Nanobody edits against an alphaproteobacterial GST N-terminal domain-containing protein

The nanobody covered a mostly helical surface near the C-terminus of its target, a GST N-terminal domain-containing protein from Alphaproteobacteria. This surface offered a basic patch, a stretch mixing aromatic and acidic side chains, and accessible backbone at the end of the chain. All structures and changes in binding described here were computed, not measured.

Target sequence: MKSKPAITLYHSPGSRAFTAYWLLEELGVPFQVTNVDIRKGDQKKKEYLKLNPSGKVPTITDGKVVVSENPAICIYLADRYGYGGLAPKIDAAARGPYLKWMVYSTAVLDPLVSLHPKHIDLPGAETGFGGFDDMVEVLSKTLRGRKYLLGDKFSAADIMLGSTISAALRRKALPDLPVLVDYNGRLSARAAYHRAADATWPEWLFA

Starting nanobody: DVQLQASGGGSVQAGGSLRLSCVASQNFSLFLGMGWYRQVPGSQRERVALIGFARIKYAGSVEGRFTISRDNAKNSIYLQMNNLKPEDSAVYYCRAVAYKDYWGQGTQVTVSS

In silico complex, binder last:
Amino acid sequence: MKSKPAITLYHSPGSRAFTAYWLLEELGVPFQVTNVDIRKGDQKKKEYLKLNPSGKVPTITDGKVVVSENPAICIYLADRYGYGGLAPKIDAAARGPYLKWMVYSTAVLDPLVSLHPKHIDLPGAETGFGGFDDMVEVLSKTLRGRKYLLGDKFSAADIMLGSTISAALRRKALPDLPVLVDYNGRLSARAAYHRAADATWPEWLFA
Amino acid sequence: DVQLQASGGGSVQAGGSLRLSCVASQNFSLFLGMGWYRQVPGSQRERVALIGFARIKYAGSVEGRFTISRDNAKNSIYLQMNNLKPEDSAVYYCRAVAYKDYWGQGTQVTVSS
Repeated sequence: MKSKPAITLYHSPGSRAFTAYWLLEELGVPFQVTNVDIRKGDQKKKEYLKLNPSGKVPTITDGKVVVSENPAICIYLADRYGYGGLAPKIDAAARGPYLKWMVYSTAVLDPLVSLHPKHIDLPGAETGFGGFDDMVEVLSKTLRGRKYLLGDKFSAADIMLGSTISAALRRKALPDLPVLVDYNGRLSARAAYHRAADATWPEWLFA
Repeated sequence: DVQLQASGGGSVQAGGSLRLSCVASQNFSLFLGMGWYRQVPGSQRERVALIGFARIKYAGSVEGRFTISRDNAKNSIYLQMNNLKPEDSAVYYCRAVAYKDYWGQGTQVTVSS
């Protein structure tokens, strides 16, 4: 047997682990996958909780380093394996906006697309994520006239935010605005996106 | 919301070929995957072929004889059915999986001995 890759992705098909899977495919680094079947509650078993006390996927290990939370995983991997490429360098003008979008995806976009379709609209001044319509306007204005979030260059921010937009559009949790649909079309046309989507295929939905 | 239109069915003799088409009213990138299913009256629909972006799966009874493919530009999937047998006779339905199941209206395939 050949040497084991340093990176292990703990994932479950049909979960938010797609984001980390897609990033690893875009980086082109060797990794292995361990399935943590969230439908069976495997993420709450003692062995997994030792790795990730929150009992959620994804989690990665890179040698002895353990990282959970999708934005942290993406920042870690892109900096370590894609610095100056998928991750803008620390002193680049794009670094600030890059980090903003990494956080925005889970702090603003994800909560709003999860709550709004269930008719749960908290007062915007009482939350850090604000209102649904404001978020849609921010996305629309940012992407108008742009290929990617940071301009012409694809980055890990597009992977982090784009994976949430893809899932939200599929669920009808975001409006089918041309700017969002076109952006998703550009992202989902990537070969690495295809490999990740096929690899994280939730088989039970196709029975 | 999403509409799927299946076509290409017909009658053929055993050993013949048919090609089924399914056109979606929405961009395929918004689906988790698509597939073909078939049903004989009084039976459950059975899965025939599934396609993701590139990943493909076939039922054992059709493997080697049927080929599923997709054309993203035309929002279409196809099922090329070769060496057809009488037991392949059924109504064939295309399916798209997203936040819910979308089904086409079906197209009849009849294979005579």

Numbering is sequential along each chain and follows no antibody scheme. Every residue mentioned with a number above 160 belongs to the target, and the rest belong to the binder.

Trial 1 made the edit Phe53Leu in CDR2, where the ring lay against the target's Tyr193, His194 and Ala197 and the backbone hydrogen-bonded to Asp198. Predicted binding was reduced. Leucine still reached Tyr193 and His194 but lost the other contacts, suggesting that this patch suited a broad, flat ring.

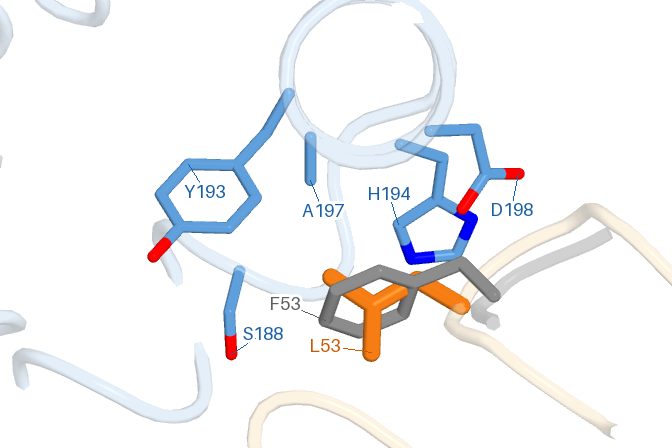
Phe53Leu beside Tyr193, His194, Ala197 and Asp198, with the old side chain gray, the new one orange and target residues blue. In every panel, a dashed line is a polar contact in that particular model; a bond that most other predictions lack is treated as absent in the text.

Trial 2 applied Leu30Arg/Arg55His to the starting design. Leu30 in CDR1 touched Leu169, while Arg55 in CDR2 hydrogen-bonded to Asp198, rested on Trp201 and formed a salt bridge with Glu203. The pair underperformed in silico. The binder shifted, Arg30 only grazed Gly185, and His55 kept just the packing against Asp198. Histidine was probably too short and too weakly charged to replace arginine, though either edit could have been responsible.

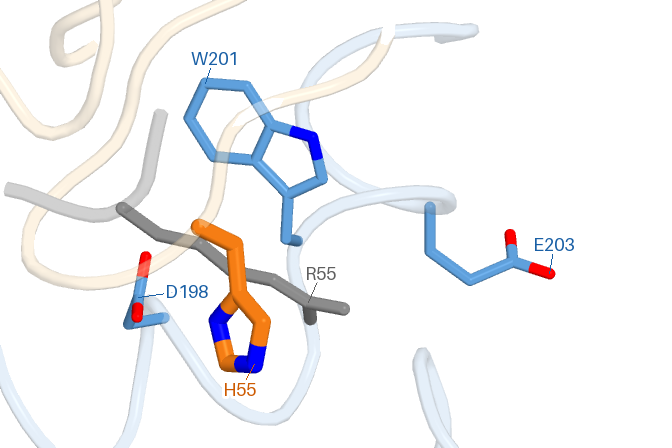
Arg55His with target residues Asp198, Trp201 and Glu203.

Trial 3 introduced Gly52Arg/Ala54Ser in CDR2. Gly52 had only brushed Asp198 and Trp201, and Ala54 had a backbone hydrogen bond to Asp198. Predicted affinity rose, making this the best design so far, and both edits were carried forward. Arg52 formed salt bridges with Asp198 and Glu203, hydrogen-bonded to the backbone of Asp198 and Trp201, and lay against Phe206. Ser54 added a hydrogen bond to His194. A long cationic side chain plausibly suited the acidic pair, but neither edit was tested alone.

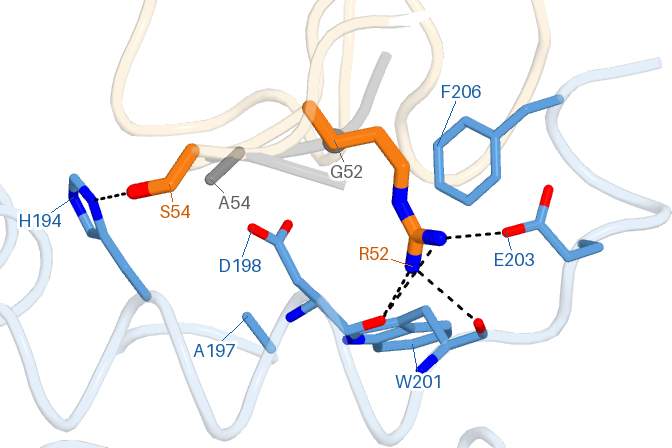
Gly52Arg/Ala54Ser among target residues His194, Asp198, Trp201, Glu203 and Phe206.

Trial 4 tested Arg55Lys/Ile56Thr in the same loop. Arg55 hydrogen-bonded to Asp198 through both its side chain and its backbone, whereas Ile56 had no lasting contact. The combination was predicted to be harmful. Lys55 stayed against Asp198 but lost the bond to that residue's backbone, and Thr56 remained off the target. The cost may have come from losing arginine's guanidinium group or from weaker support within the loop.

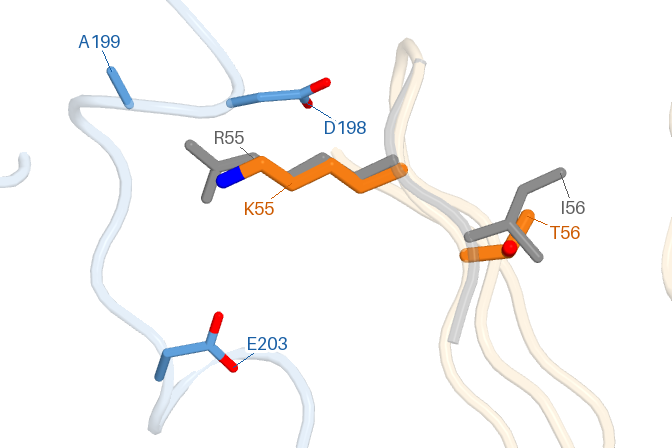
Arg55Lys/Ile56Thr near target residues Asp198, Ala199 and Glu203.

Trial 5 made the CDR2 edits Leu50Thr/Ser54Thr, replacing a leucine that touched Phe206 and the serine bonded to His194. Predicted affinity fell. Thr50 scarcely reached the target, and Thr54 traded the His194 hydrogen bond for one to Asp198. Framework residues Tyr37 and Arg47 lost bonds to the target's terminal backbone. Both looser packing around Phe206 and the redirected hydroxyl could have contributed.

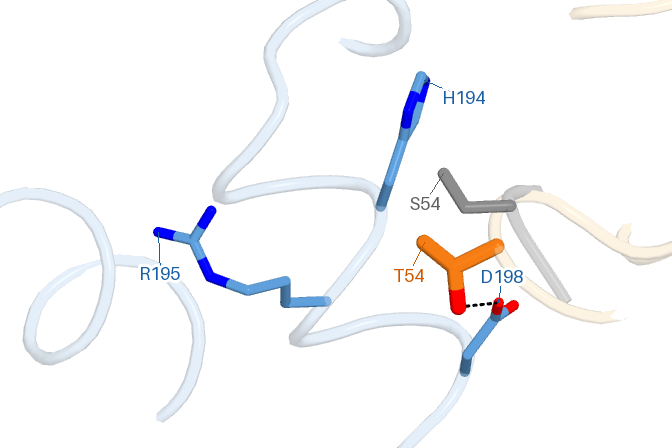
Ser54Thr with target residues His194, Arg195 and Asp198.

Trial 6 tried Ser29Thr/Leu50Asp. Ser29 in CDR1 had a backbone hydrogen bond to Asn184, and Leu50 sat against Phe206. These edits were expected to hurt. Thr29 lost the hydrogen bond, while Asp50 still met Phe206 but placed a negative charge near Glu203. Repulsion was a likely factor, and both trials that made position 50 polar also lost the contact between Leu32 and Phe206.

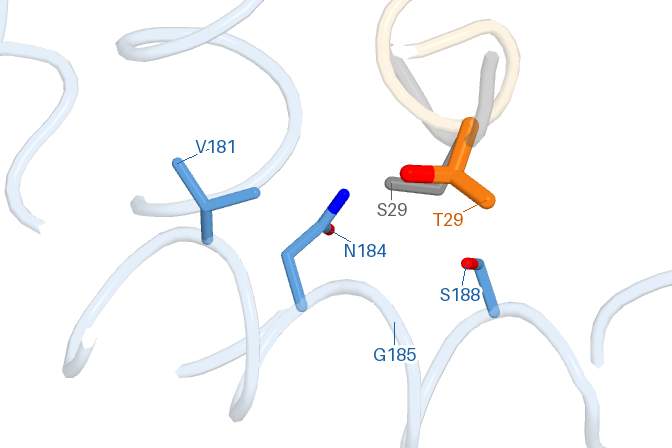
Ser29Thr near target residues Val181, Asn184, Gly185 and Ser188.

Trial 7 combined Arg52Lys/Tyr99Asp. Arg52 bridged Asp198 and Glu203, and Tyr99 in CDR3 lay across Arg170, Arg171 and Lys172. Predicted binding was essentially unchanged, and the edits were not kept. Lys52 retained the Glu203 salt bridge and the packing on Asp198 and Phe206, while Asp99 only skimmed the basic patch. Lysine may have been an adequate substitute, or attraction between aspartate and that patch may have offset a loss.

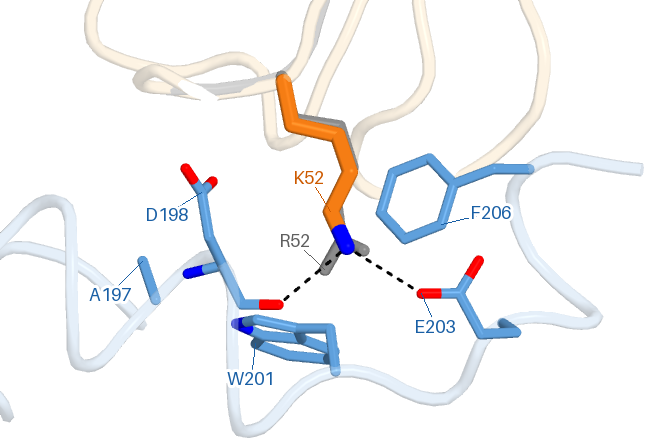
Arg52Lys among target residues Asp198, Trp201, Glu203 and Phe206.

Trial 8 tested Arg52Lys/Ser54Thr, changing the arginine between the acids along with the serine bonded to His194. Predicted affinity fell sharply. Lys52 again lacked the Asp198 salt bridge and the Trp201 backbone bond, and Thr54 again bonded to Asp198 in place of His194. Comparison with trials 5 and 7 cast suspicion on threonine, perhaps compounded by lysine, without isolating it.

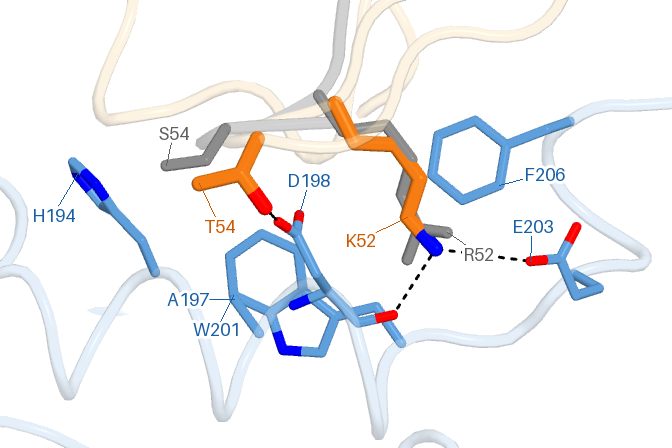
Arg52Lys/Ser54Thr with target residues His194, Asp198, Trp201 and Glu203.

Trial 9 placed Ser29Arg/Leu32Tyr in CDR1, where Ser29 bonded to Asn184 and Leu32 nestled among Arg170, Trp201 and Phe206. The variant fell far below the best design so far in predicted binding. Arg29 engaged Ala189 and His194, Tyr32 exchanged Arg170 for Tyr193, and Asn27 came off Val181. Ser54 also lost its bond to His194. The larger side chains seemed to draw CDR1 away from its earlier partners.

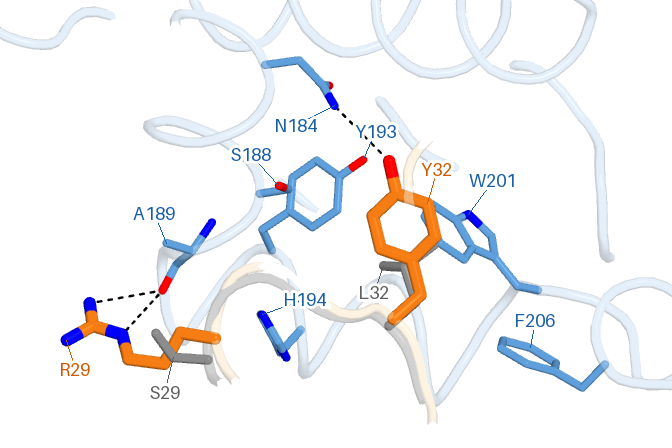
Ser29Arg/Leu32Tyr near target residues Asn184, Ala189, Tyr193 and His194, with the old binder laid onto the new pose.

Trial 10 made the edit Asp101Ser at a CDR3 position with no persistent target contact. It was predicted to be harmless but offered no gain, so aspartate stayed. Serine did not engage the target either, and the charge here appeared to matter little.

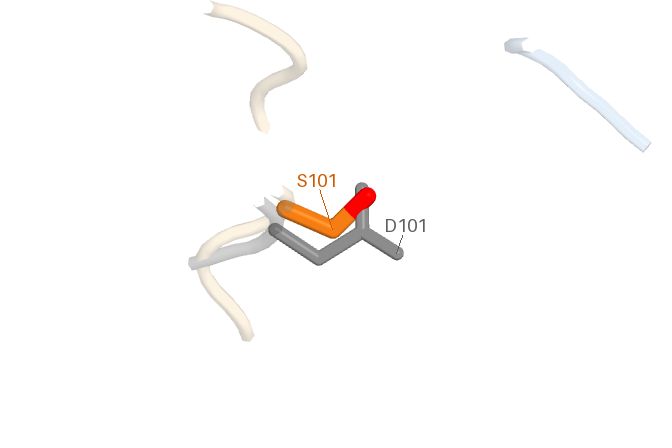
Asp101Ser, with no target residue close enough to be drawn.

Trial 11 introduced Ala98Pro in CDR3, where alanine made only glancing contact with Arg170. Predicted binding was greatly reduced. Pro98 had no stable contact, and elsewhere Arg52 lost its salt bridge with Asp198 and Tyr37 its bond to Ala207. Proline restricts the backbone and removes an amide hydrogen, so it may have distorted the loop and unsettled the wider interface.

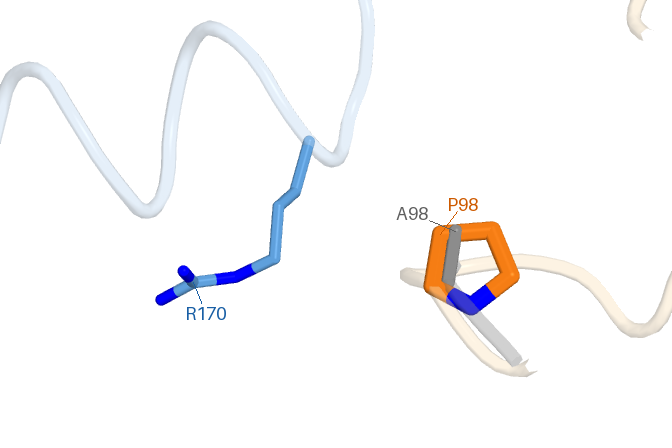
Ala98Pro beside target residue Arg170.

Trial 12 tested Arg52Ile/Arg95Lys. Arg52 paired with Asp198 and Glu203, while Arg95 in CDR3 hydrogen-bonded to the backbone of Leu205, Phe206 and Ala207. The pair was expected to hurt badly. Ile52 touched Glu203 and Phe206 without polar bonds, and Lys95 hardly reached the chain end. Losing both polar networks probably explained the drop, though their shares could not be separated.

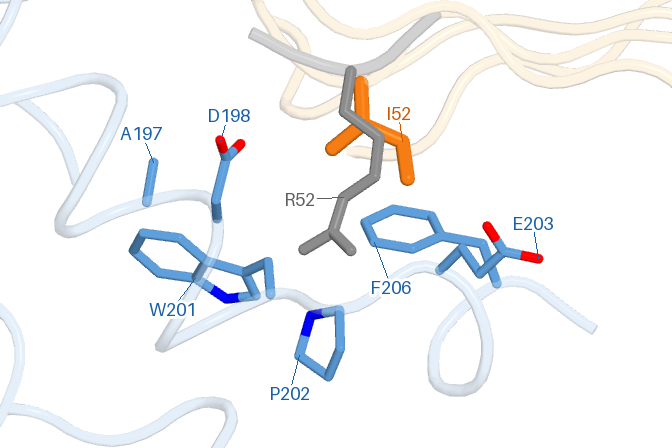
Arg52Ile among target residues Asp198, Trp201, Glu203 and Phe206.

Trial 13 made the edit Phe28Leu at a CDR1 position with no persistent target contact. It outperformed the best design so far in silico and was carried forward. Leucine also made no lasting contact, so the contacts did not explain the gain. An effect on the shape of CDR1 was one possibility.

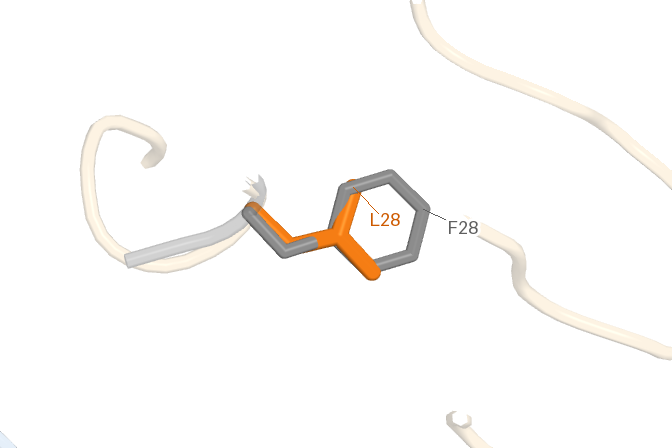
Phe28Leu, with no target residue close enough to be drawn.

Trial 14 applied Leu32Phe to the CDR1 leucine lying among Arg170, Trp201 and Phe206. Predicted affinity fell steeply. The ring kept Trp201 and Phe206 and added Ser188, Tyr193, His194 and Ala197, but it left Arg170 and the binder shifted. Gln26, Asn27 and Ser29 lost their respective contacts with Lys172, Val181 and Asn184. The extra bulk apparently gained local packing at the expense of the rest of the loop.

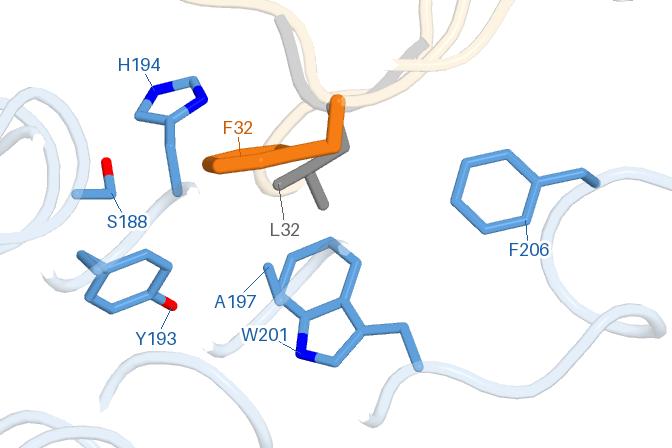
Leu32Phe near target residues Tyr193, His194, Trp201 and Phe206, with the old binder laid onto the new pose.

Trial 15 combined Leu32Phe/Ala98Gly, changing that same leucine and the alanine that grazed Arg170. It underperformed the best design so far in silico. Phe32 again reached Tyr193 and His194, the binder moved, and the same CDR1 contacts disappeared, while Gly98 remained at the edge of Arg170. The loss was smaller than with Leu32Phe alone, perhaps because a more flexible CDR3 partly accommodated the ring.

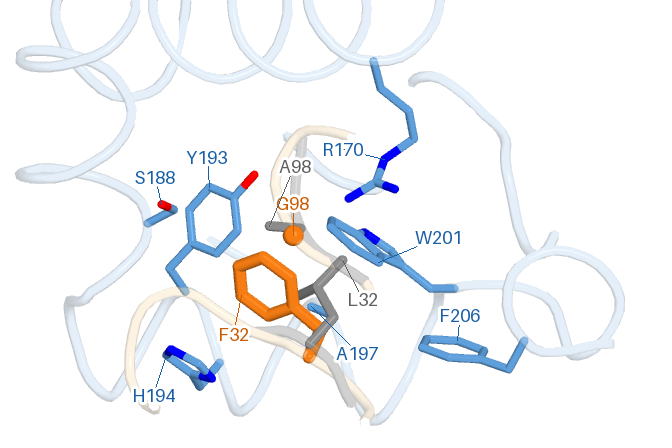
Leu32Phe/Ala98Gly near target residues Arg170, Tyr193, Trp201 and Phe206, with the old binder laid onto the new pose.

The best design overall came from trial 13 and carried Phe28Leu/Gly52Arg/Ala54Ser. Its predicted binding was greatly improved over the start, and its interface was modelled with confidence.

Final nanobody: DVQLQASGGGSVQAGGSLRLSCVASQNLSLFLGMGWYRQVPGSQRERVALIRFSRIKYAGSVEGRFTISRDNAKNSIYLQMNNLKPEDSAVYYCRAVAYKDYWGQGTQVTVSS

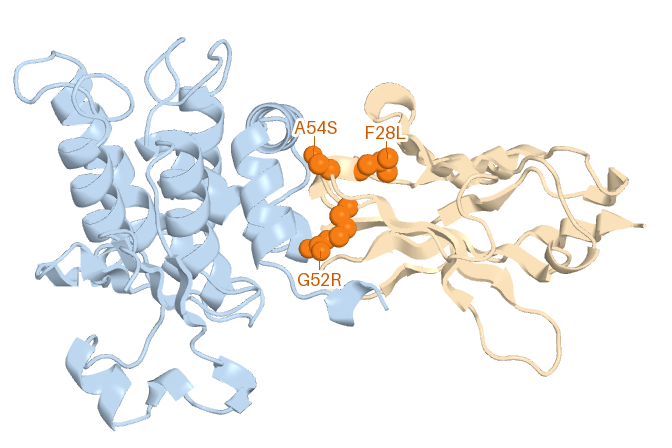
The whole final complex, with the target pale blue, the binder pale orange and the Phe28Leu/Gly52Arg/Ala54Ser side chains as orange spheres.

The predictions favored a cationic CDR2 facing the target's Asp198 and Glu203, supplied by Arg52, Arg55 and Lys57, with lysine at 52 tolerated in only one of its pairings. They also favored an aromatic Phe53 against Tyr193 and His194, and a small Ser54 hydroxyl bonded to His194. Around the target's Phe206, the preferred design used aliphatic Leu32, Leu50 and Val97, while Tyr37, Arg47 and Arg95 hydrogen-bonded to the terminal backbone. In CDR1, Gln26, Asn27, Ser29 and Leu30 held the adjoining surface, and leucine was preferred to phenylalanine at 28.

The predictions argued most clearly against an aromatic ring at binder position 32, proline at 98 and leucine at 53. On the weaker evidence of paired edits, they also disfavored polar residues at 50, threonine at 54, an uncharged side chain at 52, and replacing arginine at 55 or 95.